The target was a VOC family protein from Demequina.

Target sequence: MDATAVACFSTDSVADAKEFYAGTLGIDVSELATGTLVLNLAGGSHVFIYEKEDHAASNYTTLILAVADVRATVRDLASKGVQMAPLPGTDDEGVAQDEDMPPTAWFTDPAGNWVAIGEMPGVA

Starting minibinder sequence: NAAASFVFVGEGKPSRRLVRAFIRLWDEFMRDFERLQREFIREGRSLEELKRRFDELVARLARAMRRNGFSEREIKLAKAYAHVRYFDYLRLLQ

This is the structural model for those sequences.
Amino acid sequence: MDATAVACFSTDSVADAKEFYAGTLGIDVSELATGTLVLNLAGGSHVFIYEKEDHAASNYTTLILAVADVRATVRDLASKGVQMAPLPGTDDEGVAQDEDMPPTAWFTDPAGNWVAIGEMPGVA
Amino acid sequence: NAAASFVFVGEGKPSRRLVRAFIRLWDEFMRDFERLQREFIREGRSLEELKRRFDELVARLARAMRRNGFSEREIKLAKAYAHVRYFDYLRLLQ
């Protein structure tokens, strides 16, 4: 099978998602005629966020964003009111890191979807 | 397989042999991790013991990947993704 992939997940409000991903996170976005929000990410990647009245967030990580500097990103997001989740194994900034794990942190979007930011070798 | 997409991110066309080997190794890792999760619940073990056992599974995966010719970059990404699944499980715990 020769294929490429796009990620998609639901939200309960595209308006709230747009305010968060574009306004707060500063990600380039566009909208489809159907109302679906599109995140236009580095490297030509796209993520589709569609509105669903009965949206229910998963406990699984829904989106992983590769960034060059997780701690700088965490501090920038904190200044904008986005706090990282305090999970076992995370430090006082909510960052998990060890010999086998590059810096990684988690937060939720307005719909309760789990988003991770991480430093990944050879990515972003 | 989402793990494979993550591990080979930024690579043009990884060989079909490596992709199939990774899927097999990842499925074994996940089966072992799922077994550990069930043991953790059933036996009431500490979070410290859970982490120690998880680290042993990650080390086993890394060694198997190295034996199968995966690059250090691919091994690091596999370890990173394994940790994402670990934290997903921790969020299920209250």

All structures and outcomes below are computed predictions, and real binding may differ from them.

## Variant 1

The binder mutation R91H caused the modelled interface to deteriorate. From the binder's fourth helix, arginine had hydrogen-bonded to the target's N59 backbone and T61 while resting against L87 and W114. Histidine kept most of this and added W106, but lost the T61 bond, possibly through its shorter reach. The starting design remained the current lead.

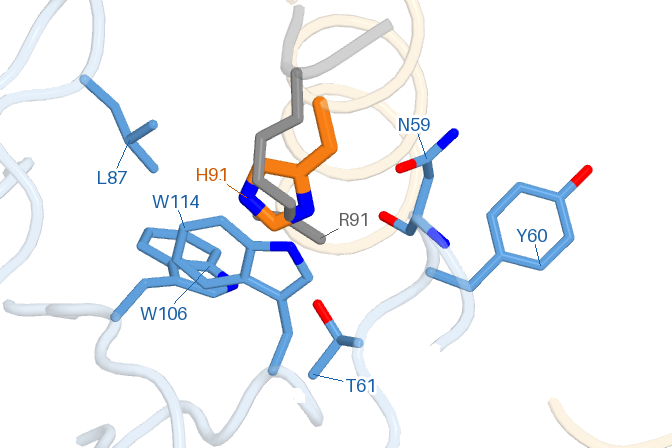
R91H with the old side chain in gray, the new one in orange and target N59, T61, L87 and W114 in blue. Throughout, dashed lines are the polar contacts of just the one model drawn; some don't hold up in repeat predictions, and the text doesn't count them.

## Variant 2

With K76M+F87A+D88E+L90M, all in the fourth helix, the modelled interface deteriorated sharply. No reliable pose emerged. Alanine removed a ring that had contacted target L87, A96, M101 and W106, and glutamate lengthened a side chain hydrogen-bonded to T61. Either could have mattered, but neither was tested alone.

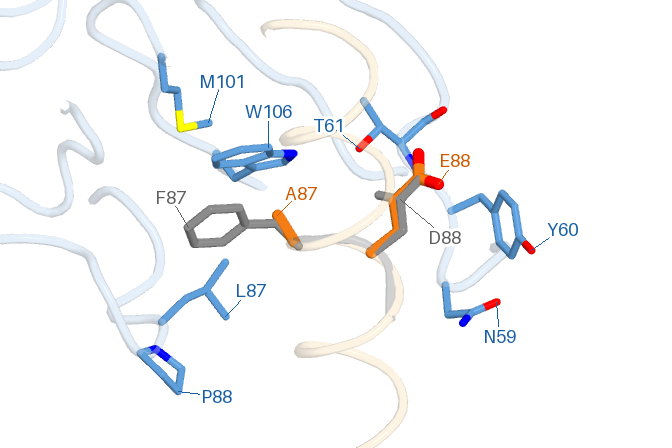
F87A and D88E, laid onto the earlier design's pose, near target T61, L87, M101 and W106.

## Variant 3

L47Y+L77G+K79R+D88N also produced a large deterioration, leaving the binder's placement uncertain. Glycine removed the side chain that had met target P121 and may have loosened the helix, while asparagine removed the charge beside T61. Their effects could not be separated from those of the other mutations.

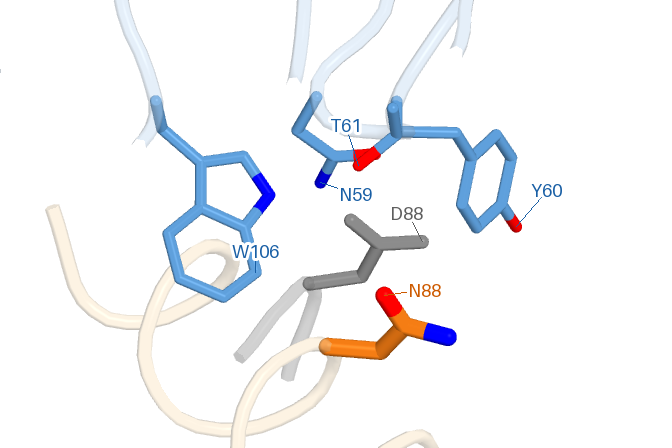
D88N near target N59, Y60 and T61.

## Variant 4

Under D88Y alone, the modelled interface deteriorated severely. The binder's aspartate had lain against target Y60 and hydrogen-bonded to both the backbone and side chain of T61. A bulky ring probably could not reproduce this compact polar fit, although there was no dependable pose to inspect.

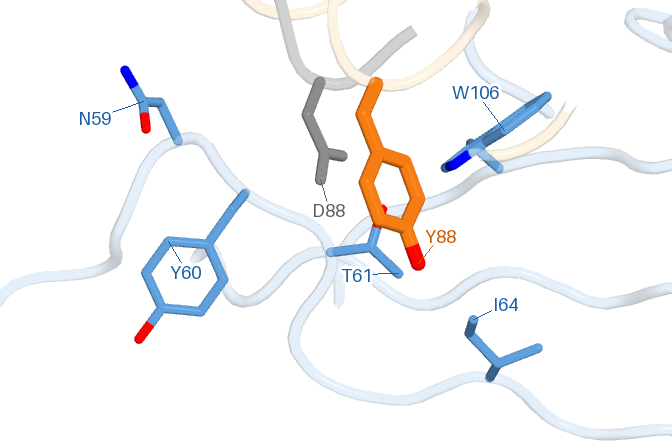
D88Y near target Y60 and T61.

## Variant 5

R91T led to a steep deterioration, and the model could not place the binder with confidence. Short, branched threonine presumably could not span the distance between the target's N59–T61 loop and the nonpolar surface of L87 and W114.

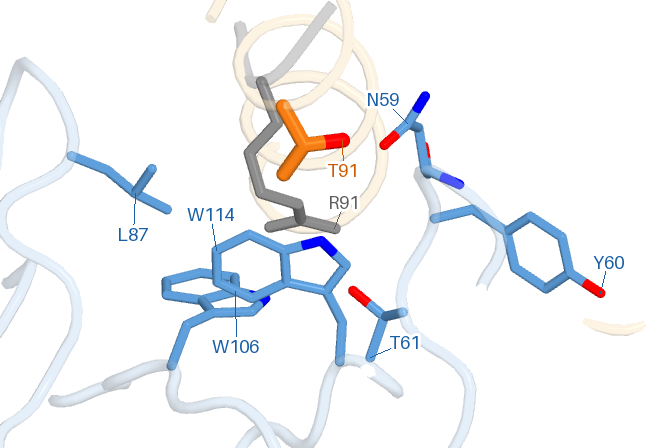
R91T near target N59, T61, L87 and W114.

## Variant 6

A80Y improved the modelled interface. Alanine, in the fourth helix, had touched only target P102. Tyrosine extended the contact to M101, T104, M120 and P121 and hydrogen-bonded to T104, while binder F87 gained contact with G89. The ring apparently filled vacant, largely nonpolar space that offered a partner for its hydroxyl. This variant became the current lead.

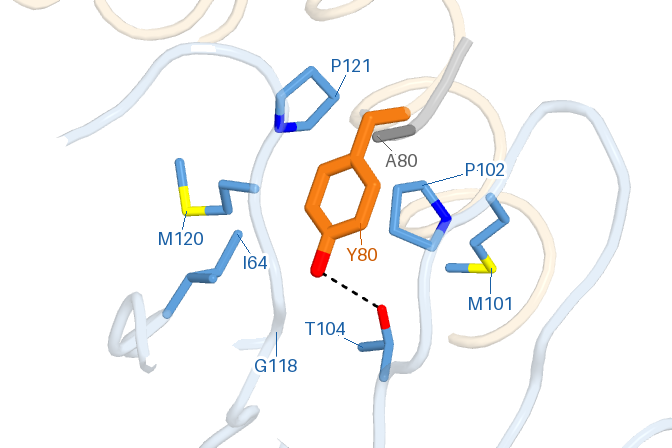
A80Y among target M101, P102, T104, M120 and P121.

## Variant 7

R91K left the modelled interface essentially unchanged. Lysine preserved the hydrogen bonds to the target's N59 backbone and T61, and lay along L87, W106 and W114. A long, flexible, positively charged side chain thus seemed sufficient, but the lead retained arginine.

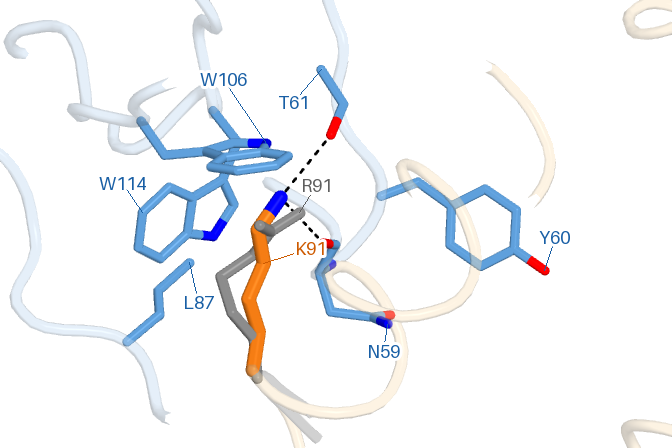
R91K beside target N59, T61, L87, W106 and W114.

## Variant 8

The modelled interface held steady with L92F, which was not adopted. Near the end of the fourth helix, phenylalanine only grazed target N59, where leucine had made firmer contact, and binder R91 gained contact with W106. The larger ring evidently found little to cover.

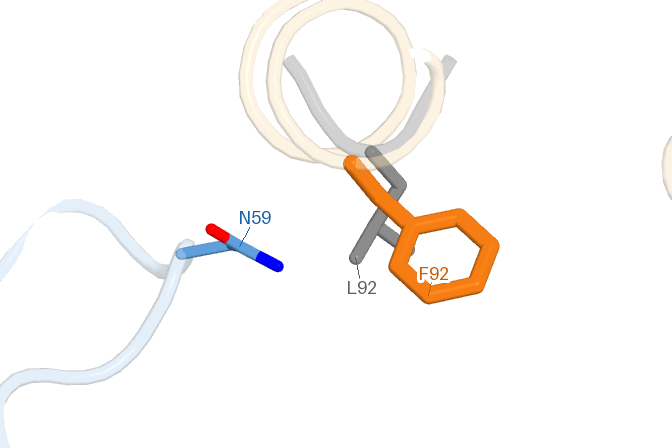
L92F beside target N59.

## Variant 9

R16K made no appreciable difference and was set aside. Neither residue at this position in the binder's second helix made persistent contact with the target, and the exchange conserved the charge.

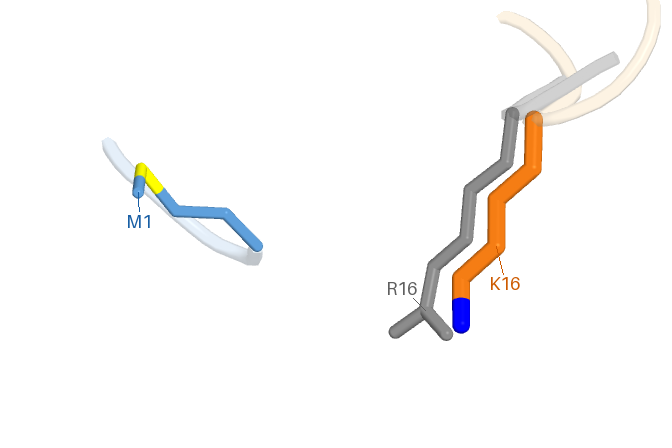
R16K shown with target M1.

## Variant 10

The modelled interface deteriorated greatly with K13I+K79Y+Y80F+H83I. No trustworthy pose was obtained. The mutations removed the hydroxyl bonded to target T104, the charge paired with D100 and the ring against M101, so no single loss could be blamed.

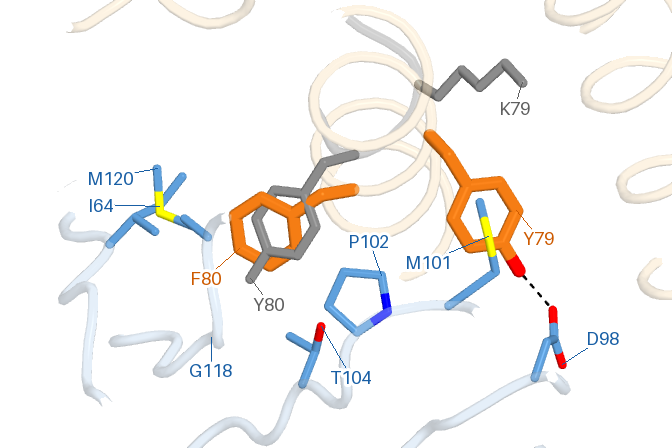
Y80F and K79Y near target D98, M101, P102 and T104.

## Variant 11

F6M+K51E+F87Y+R91K left the modelled interface about level with the current lead, which was retained. In the first helix, methionine gave up contact with target I64 and M120. In the third, glutamate replaced a salt bridge to D98 with a like-charge pairing. Y87 and K91 kept most of their predecessors' contacts, and gains by binder Y81 at target M120 and binder D88 at N59 may have offset the losses.

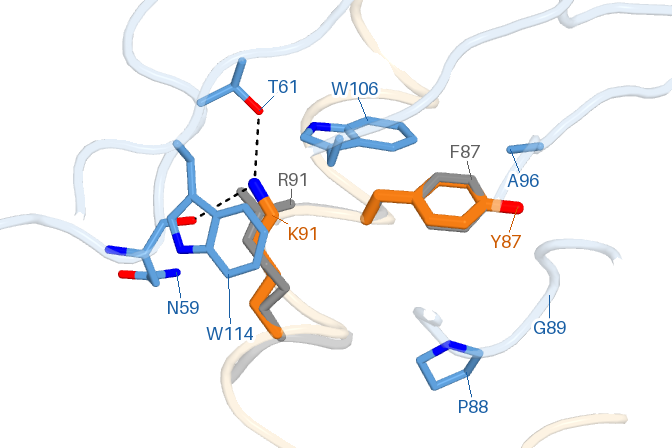
F87Y and R91K near target N59, T61, A96, W106 and W114.

## Variant 12

A deterioration followed L77I+L90N+R91Q+L92I. The isoleucines maintained contact with target P121 and N59, but binder N90 lost its hold on P88, and binder V84 parted from T61. Glutamine at 91 made neither of arginine's hydrogen bonds, a plausible contributor given the earlier results there.

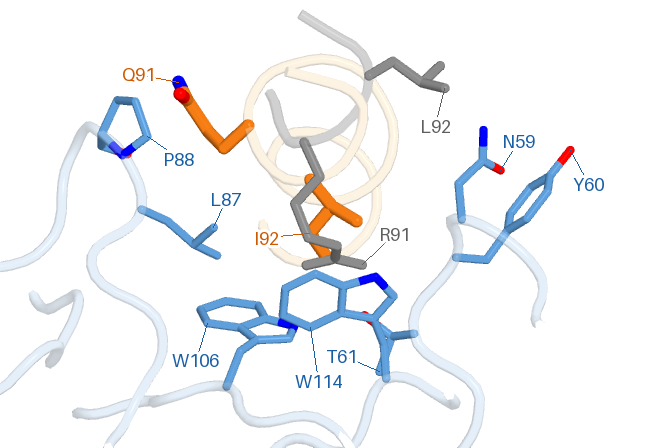
R91Q and L92I near target N59, T61, L87, P88 and W114.

## Variant 13

Y80H+D88G+L90A+L92F caused the modelled interface to deteriorate drastically, with no well-defined pose. L92F had been tolerated alone, so the likelier causes were the smaller ring at 80, the loss of the side chain bonded to target T61, or reduced cover for P88.

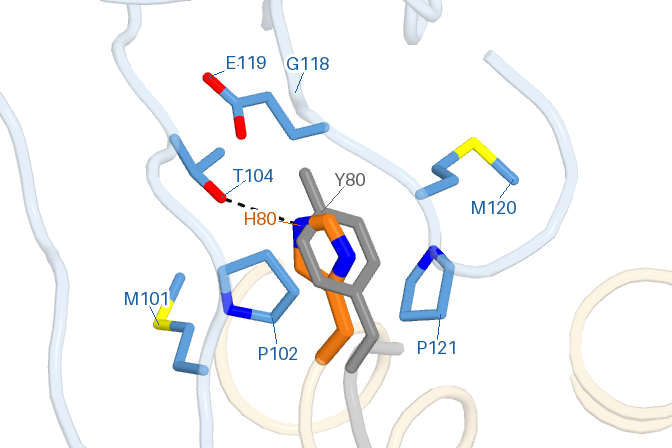
Y80H near target M101, P102, T104, M120 and P121.

## Variant 14

For H83F+F87L+D88A+R91Y, the deterioration was again large and the pose unresolved. Both binder side chains that had hydrogen-bonded to the target's N59–T61 loop were replaced, as were the neighbours of M101 at 83 and 87, leaving several possible causes.

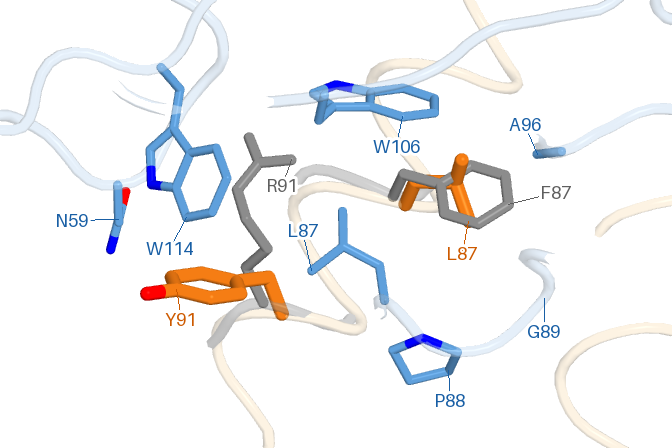
F87L and R91Y near target N59, L87, W106 and W114.

## Variant 15

The modelled interface improved with D55K. The aspartate in the binder's third helix had sat close to the like charge of target D98. Lysine instead formed salt bridges with D98 and D100, although binder K51 lost its own bridge to D98. Turning repulsion into attraction probably explained the gain, and this variant became the current lead, carrying A80Y with it.

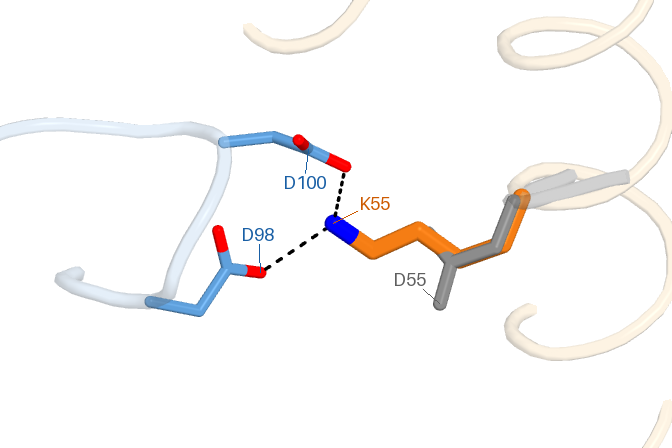
D55K beside target D98 and D100.

## Variant 16

With D88H, the modelled interface deteriorated. Histidine touched target N59 and Y60 but formed no hydrogen bond to T61. Binder V84 also lost contact with T61 and W106, and binder H83 with D100, suggesting that the mismatch disturbed the seating of the helix.

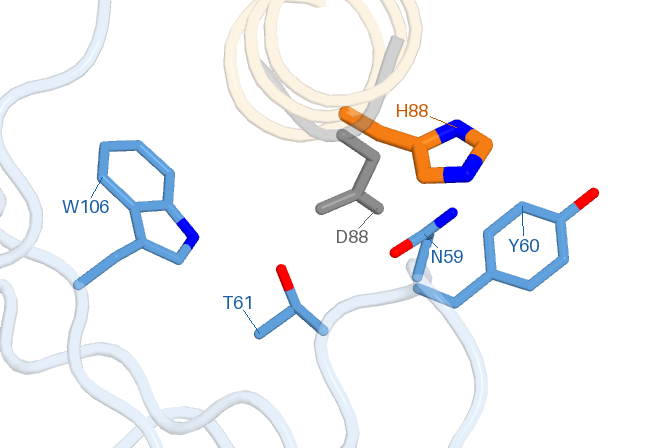
D88H beside target N59, Y60 and T61.

## Variant 17

F87I+D88Q+L90H+Q94L brought a pronounced deterioration. Isoleucine kept most of phenylalanine's contacts, and binder H90 and L94 both met target P88. Glutamine at 88 still bonded to the T61 side chain but not to its backbone, while binder V84 and L47 lost contact with T61 and P88, respectively. The missing backbone bond may have contributed, but these modest shifts did not fully explain so large a decline.

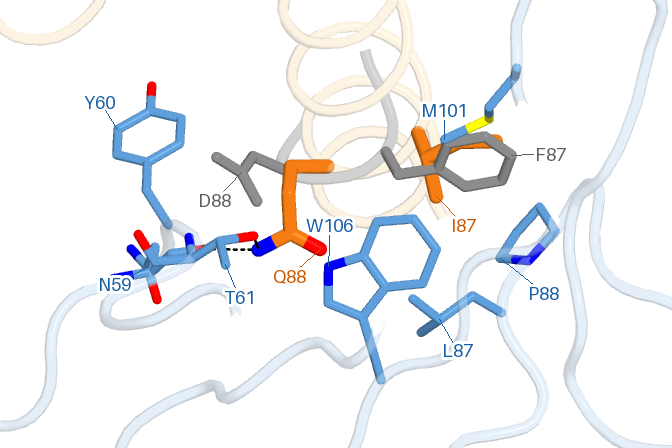
F87I and D88Q near target Y60, T61, L87, M101 and W106.

## Variant 18

F87Y had little effect on the modelled interface, and the current lead stood. Tyrosine stayed against target A96, M101 and W106 but lost L87 and G89, while binder K51 regained its bridge to D98. The added hydroxyl found no hydrogen-bond partner on the target.

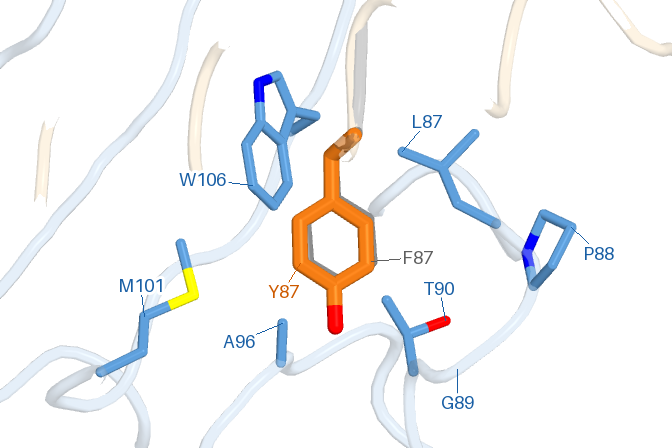
F87Y among target L87, G89, A96, M101 and W106.

## Variant 19

A62G+K79I+F87Y+L90V improved the modelled interface and became the current lead. Binder position 62 lay out of contact, I79 gave up the salt bridge to target D100, Y87 met G89, A96, M101 and W106, and V90 stayed against P88. Binder K51 regained its bridge to D98, while binder L47 and H83 lost contact with P88 and D100, respectively. These changes offered no clear explanation, and F87Y alone had been neutral.

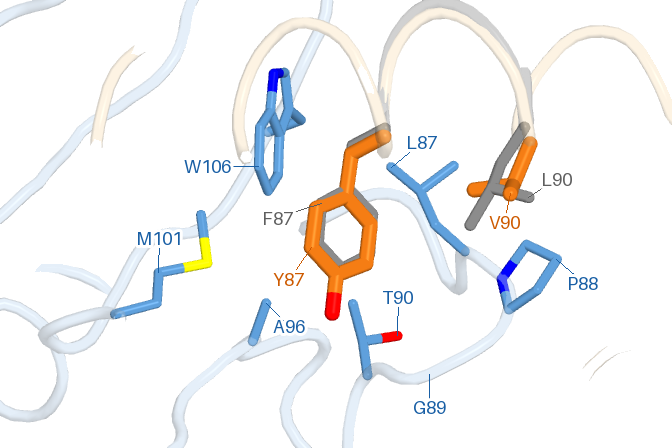
F87Y and L90V near target P88, G89, A96, M101 and W106.

## The resulting design

The best design overall was variant 19, carrying D55K+A62G+K79I+A80Y+F87Y+L90V. Its interface was confidently predicted and greatly improved over the start.

Final sequence: NAAASFVFVGEGKPSRRLVRAFIRLWDEFMRDFERLQREFIREGRSLEELKRRFKELVARLGRAMRRNGFSEREIKLAIYYAHVRYYDYVRLLQ

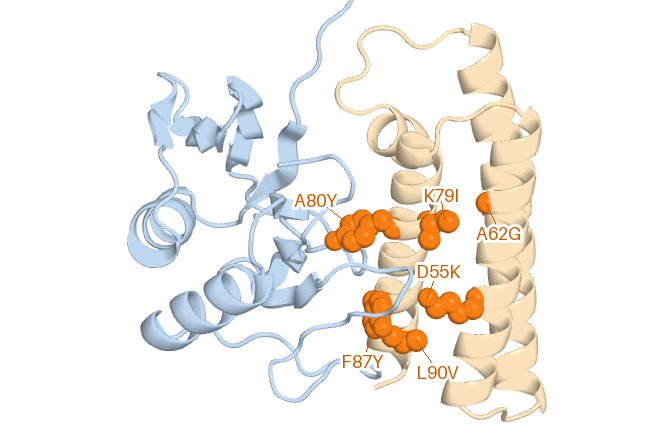
The final complex, with the target in pale blue, the binder in pale orange and side chains that differ from the start as orange spheres.

## What the predictions favored

The binder's fourth helix carried most of the interface. The predictions favored aspartate at 88, bonded to the backbone and side chain of target T61, and every variant that replaced it deteriorated. At 91 they favored arginine or lysine, long enough to reach both the N59 backbone and the L87 and W114 surface. Tyrosine at 80 suited the space between target M101, P102, M120 and P121, with its hydroxyl meeting T104. At 87, phenylalanine or tyrosine served against M101 and W106, while leucine or valine at 90 covered P88.

On the third helix, the predictions favored lysine at 55, facing the acidic D98 and D100. The salt bridges from binder positions 51 and 79 appeared more dispensable, at least alongside other mutations. The features to avoid were negative charge at 55, shorter side chains at 91, a small residue that left space unfilled at 80, and substitutions at 88, notably aromatic rings.